# Mutating an antibody against a bacterial virulence factor domain

A tyrosine on a helix, next to a glycine-containing loop and a set of strands, marked the site studied here. The target was a virulence factor domain-containing protein from Gammaproteobacteria, possibly a single domain of it, and the binder was an antibody Fv. All structures and binding outcomes came from computer prediction, and none was measured in an experiment.

Target sequence: MAKVKIRYWKNIPVSVHVTGETDKANVQLPKIYMVTVDAVATKTGLTGAGDYVAGFRAESIERDGEAQAIASAVIDELKEKYPPTWLREQRMLAGISAEIESRIEAESQ

Starting antibody: VH: QVQLVQSGAEVKKPGASVKVSCKASGYTFTDSIMNWVRQAPGQGLEWIGWIFIEFGTKKYNEKFKGRVTMTRDTSISTAYMELSRLRSDDTAVYYCATNVEDDNGAMAYWGQGTLVTVSS VL: DIQMTQSPSSLSASVGDRVTITCKASQNIYKRLAWFQQKPGKAPKALIYSASKLESGVPSRFSGSGSGTDFTLTISSLQPEDFATYYCQQDRTVPSTFGQGTKLEIK

Residues were numbered sequentially along each chain, without an antibody numbering scheme. At the start, the heavy chain surrounded that tyrosine, target Y52, and reached the strands around R7. The light chain met the target's G45–G48 loop and the beginning of the following helix. Each variant added one mutation to the running best.

## Heavy-chain F55N

F55N was predicted to weaken binding severely. The phenylalanine, in CDR-H2, had rested against target V14, Q28 and M34, while the asparagine variant could not be placed reliably on the target. A small polar amide probably could not cover this partly hydrophobic patch, and F55 stayed.

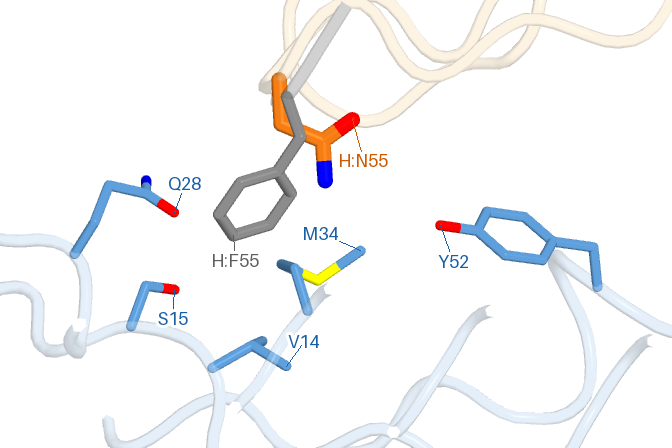
Heavy-chain F55N beside target V14, Q28 and M34, with the old side chain gray, the new one orange and target residues blue. Each close-up shows one of several predicted models, with close polar atoms joined by dashes; the text follows the consensus of the predictions, so the two can differ.

## Light-chain R32K

R32K, in CDR-L1, was predicted to be harmless but brought no gain. Lysine lay against target D51 and formed a salt bridge with it, just as arginine had, although heavy-chain I33 lost contact with target V53. Either positive side chain seemed adequate, and R32 was retained.

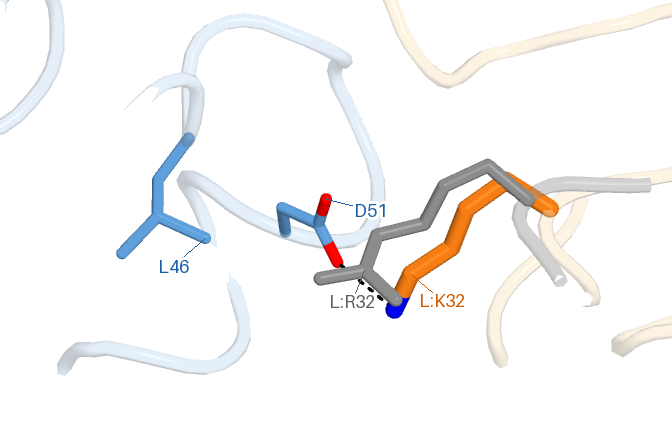
Light-chain R32K near target L46 and D51.

## Light-chain D91E

The calculation disfavored D91E. In CDR-L3, aspartate had sat against target G48 and hydrogen-bonded to the backbone of A49 and G50. Glutamate only grazed G48, G50 and D51. The first turn of a helix exposes backbone NH groups that suit a carboxylate, and the extra methylene probably carried the charge out of position. D91 stayed.

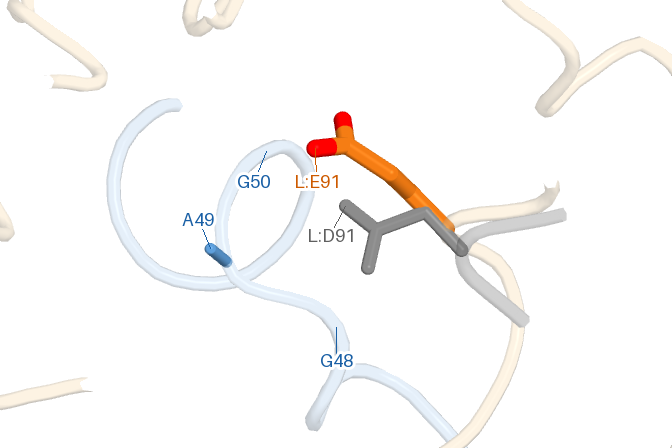
Light-chain D91E beside target G48, A49 and G50.

## Heavy-chain F52Y

The F52Y variant was expected to be a stronger binder and became the running best. The CDR-H2 ring still lay against target Y52 and F56, and the tyrosine added a hydrogen bond to target R7. Heavy-chain K59 also gained contact with target T47. Either addition may have contributed.

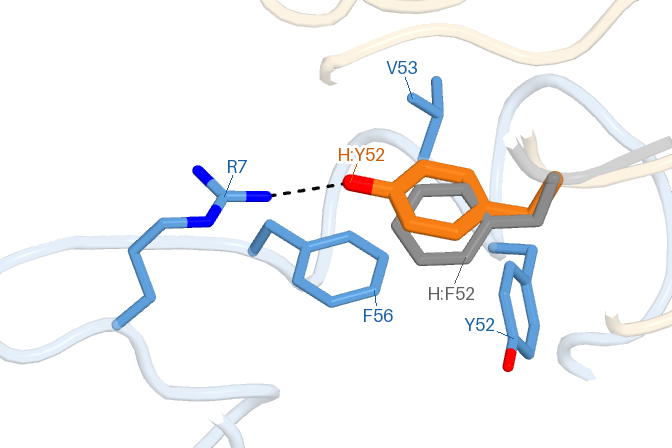
Heavy-chain F52Y among target R7, Y52, V53 and F56.

## Light-chain R92K

R92K left predicted binding about the same and was not kept. Arginine, in CDR-L3, had touched target G45 and hydrogen-bonded to its backbone, whereas lysine formed a salt bridge with target D51.

The heavy chain shifted too. Its gains included a hydrogen bond from K59 to target T42, and its losses included the salt bridge from E101 to target R7. These changes may have offset each other.

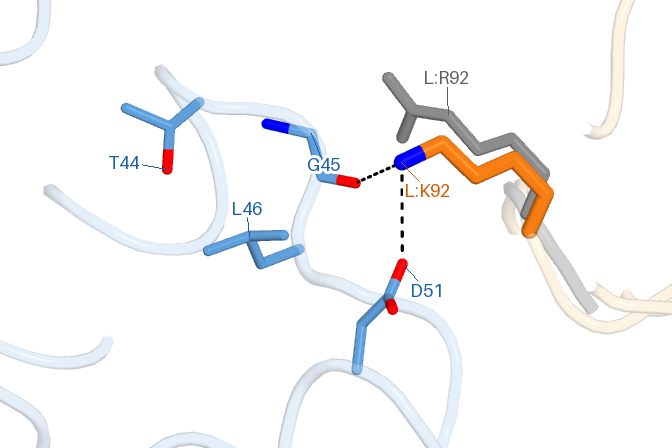
Light-chain R92K near target G45, L46 and D51.

## Light-chain D91P

D91P was predicted to be very harmful. Proline lost aspartate's hydrogen bonds to the backbone of target A49 and G50, and only brushed G48 and A49. Light-chain N28 and Y30 also lost their hydrogen bonds to target E105. Proline has no carboxylate to offer the helix and may also have distorted CDR-L3, so D91 remained.

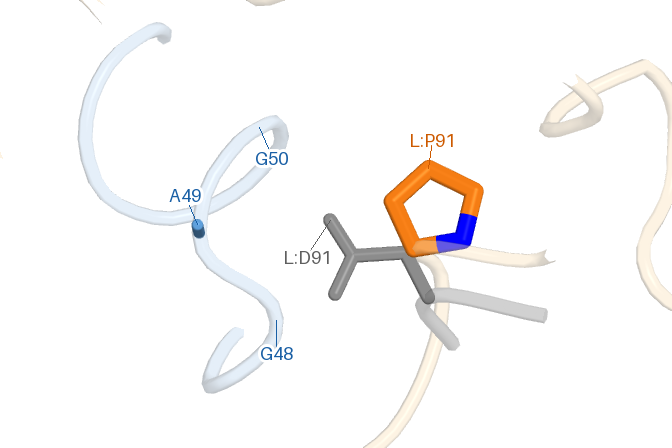
Light-chain D91P beside target G48, A49 and G50.

## Heavy-chain G105Q

The calculation was indifferent to G105Q, in CDR-H3. Glycine had made only glancing contact with target G50 and V53, and glutamine did no more with G50 and A54. The position appeared to lie at the rim of the interface, and the glycine was kept.

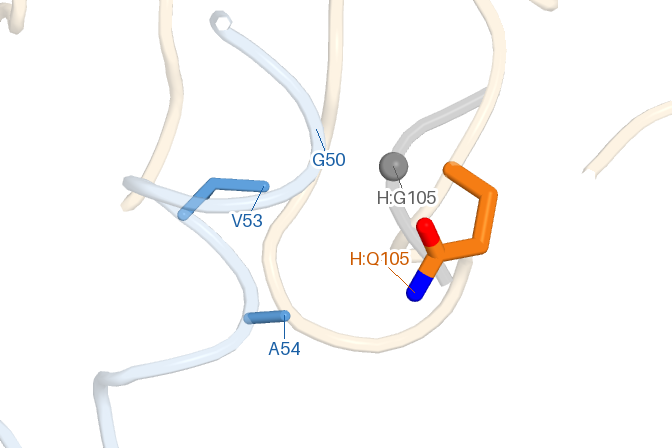
Heavy-chain G105Q near target G50, V53 and A54.

## Heavy-chain I33F

With I33F, the antibody was expected to be a much weaker binder. Isoleucine, in CDR-H1, had fitted against target A49 and Y52, but the phenylalanine variant yielded no trustworthy binding arrangement. Both residues are hydrophobic, so the likely problem was a rigid ring too bulky for the space beside the helix. I33 stayed.

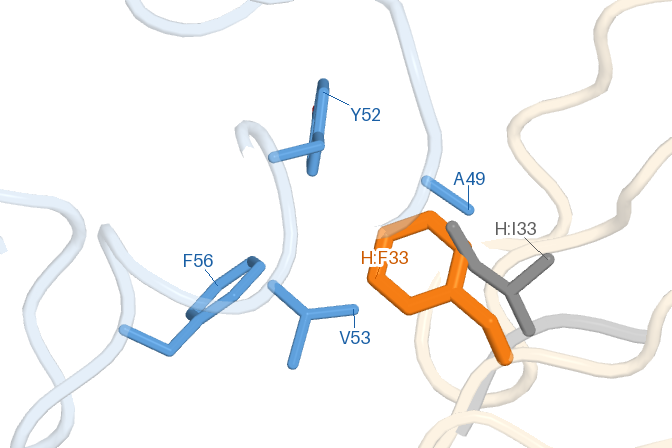
Heavy-chain I33F facing target A49, Y52, V53 and F56.

## Heavy-chain N99Y

N99Y, in CDR-H3, was predicted to weaken binding and was dropped. Tyrosine touched target A49, as asparagine had, so the local contact did not explain the result. Elsewhere, heavy-chain K59 left target T47, and light-chain N28 and Y30 lost their hydrogen bonds to target E105. The larger side chain may have nudged the whole antibody.

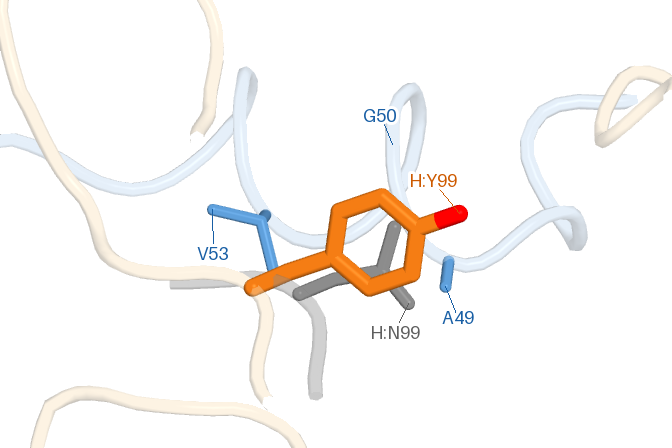
Heavy-chain N99Y near target A49, G50 and V53.

## Heavy-chain D31F

D31F was favored by the calculation and joined F52Y in the running best. In CDR-H1, aspartate's salt bridge with target R7 gave way to a phenyl ring lying against R7 and H17. Arginine and histidine both have flat groups that can pair with an aromatic ring. That packing plausibly outweighed the salt bridge, especially with heavy-chain E54 nearby to balance the arginine's charge.

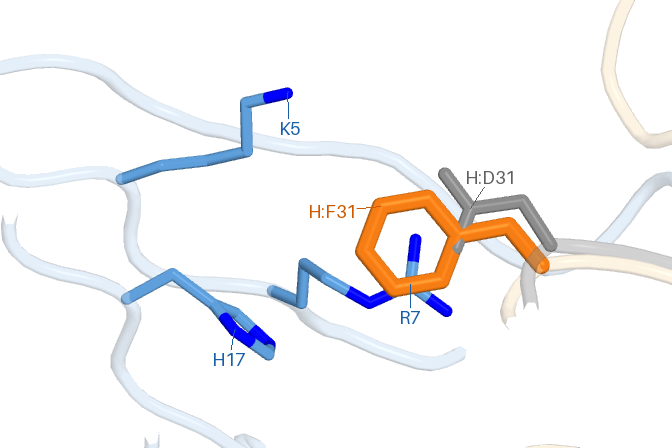
Heavy-chain D31F beside target K5, R7 and H17.

## Light-chain R92K with heavy-chain F31

On this background, R92K was again predicted to be harmless, with no benefit. This time lysine reproduced arginine's hydrogen bond to the backbone of target G45. The two long, positive side chains appeared interchangeable, and R92 stayed.

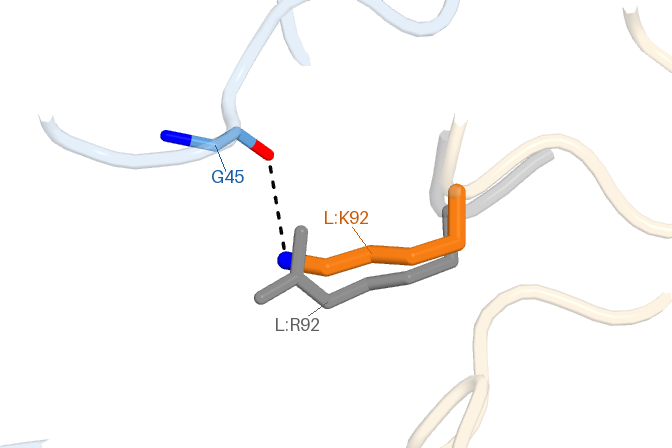
Light-chain R92K beside target G45.

## Light-chain R92N

The calculation strongly disfavored R92N, and it was discarded. Asparagine lost the hydrogen bond to the target G45 backbone and only skimmed G45 and T47. Heavy-chain K59 also lost contact with target T47. Since lysine had been tolerated, the position probably needed length, positive charge or both.

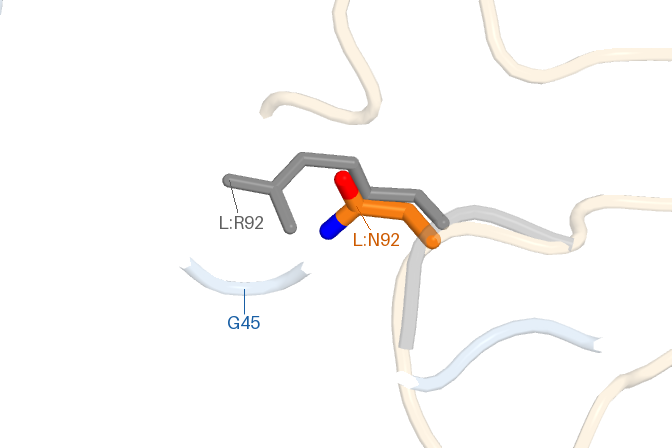
Light-chain R92N beside target G45.

## Heavy-chain G105H

G105H neither strengthened nor weakened predicted binding appreciably, and it was not carried forward. Glycine had grazed target G50 and V53, and histidine grazed only G50, while heavy-chain I33 gained contact with V53. As with glutamine, there seemed to be room for a side chain but little for it to grip.

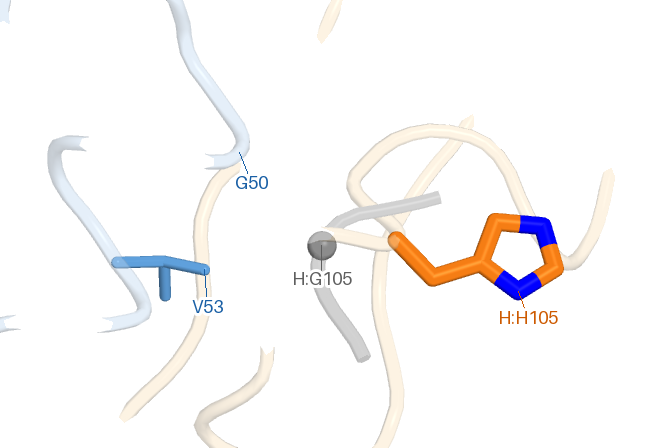
Heavy-chain G105H near target G50 and V53.

## Heavy-chain Y52I

Y52I was predicted to strengthen binding and entered the running best. Isoleucine gave up the hydrogen bond to target R7 but still packed against target Y52 and F56. Heavy-chain I33 gained contact with target V53, and heavy-chain F55 with target S15 and F56. Meanwhile, heavy-chain K59 and E101 lost contact with target T47 and V53, respectively.

The smaller side chain may have let its hydrophobic neighbors settle closer. The contacts that had accompanied F52Y were therefore dispensable, at least with heavy-chain F31 present.

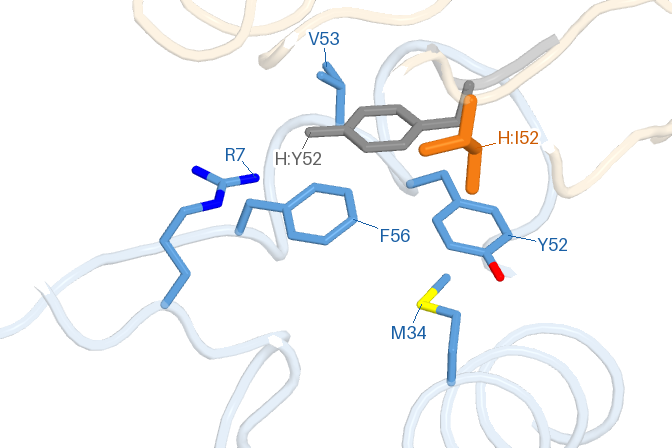
Heavy-chain Y52I among target R7, M34, Y52, V53 and F56.

## Light-chain R32K with heavy-chain F31 and I52

Here too, the calculation showed no real preference for or against R32K. Lysine preserved arginine's packing and salt bridge with target D51, again suggesting that the shared charge was what counted. R32 was kept.

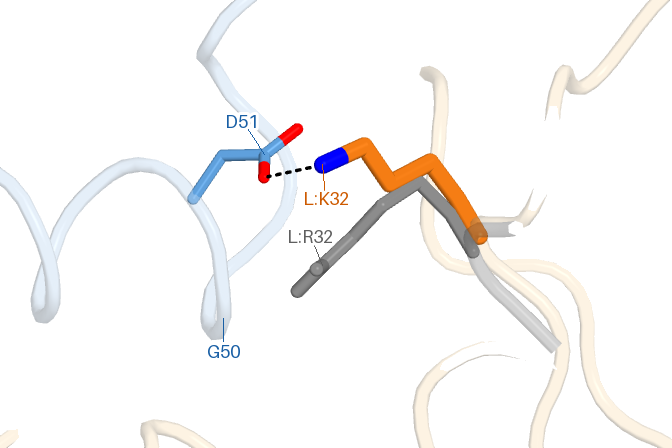
Light-chain R32K near target G50 and D51.

## The final design

The best design differed from the start by heavy-chain D31F and F52I, the latter reached through tyrosine. It was expected to be a much stronger binder, and its interface was modelled with confidence.

Final antibody: VH: QVQLVQSGAEVKKPGASVKVSCKASGYTFTFSIMNWVRQAPGQGLEWIGWIIIEFGTKKYNEKFKGRVTMTRDTSISTAYMELSRLRSDDTAVYYCATNVEDDNGAMAYWGQGTLVTVSS VL: DIQMTQSPSSLSASVGDRVTITCKASQNIYKRLAWFQQKPGKAPKALIYSASKLESGVPSRFSGSGSGTDFTLTISSLQPEDFATYYCQQDRTVPSTFGQGTKLEIK

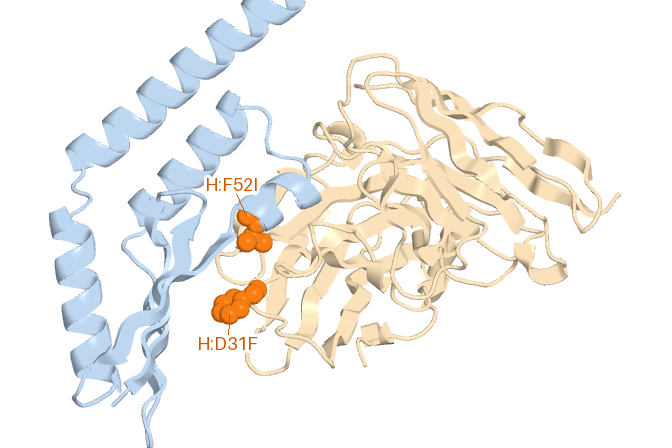
The whole final complex, with the target pale blue, the binder pale orange and side chains that differ from the start shown as orange spheres.

## What this target wants from a binder

The predictions favored a closely fitted hydrophobic center. Heavy-chain I33 and I52 covered target A49, Y52, V53 and F56, while heavy-chain F55 spread over V14, Q28 and M34. At heavy-chain 31, an aromatic ring against target R7 and H17 was preferred to an acid. Heavy-chain W50, E54 and E101 also made contacts throughout much of the series, but were never mutated.

On the light chain, the calculation favored aspartate at 91 for the backbone at the start of the target helix. Arginine or lysine served at 32, opposite target D51, and at 92, beside target G45. Heavy-chain 105 accepted glutamine or histidine without gain.

The changes to avoid, by these predictions, were bulky rings at heavy-chain 33 or 99, a small polar residue at heavy-chain 55, glutamate or proline at light-chain 91, and a short neutral side chain at light-chain 92.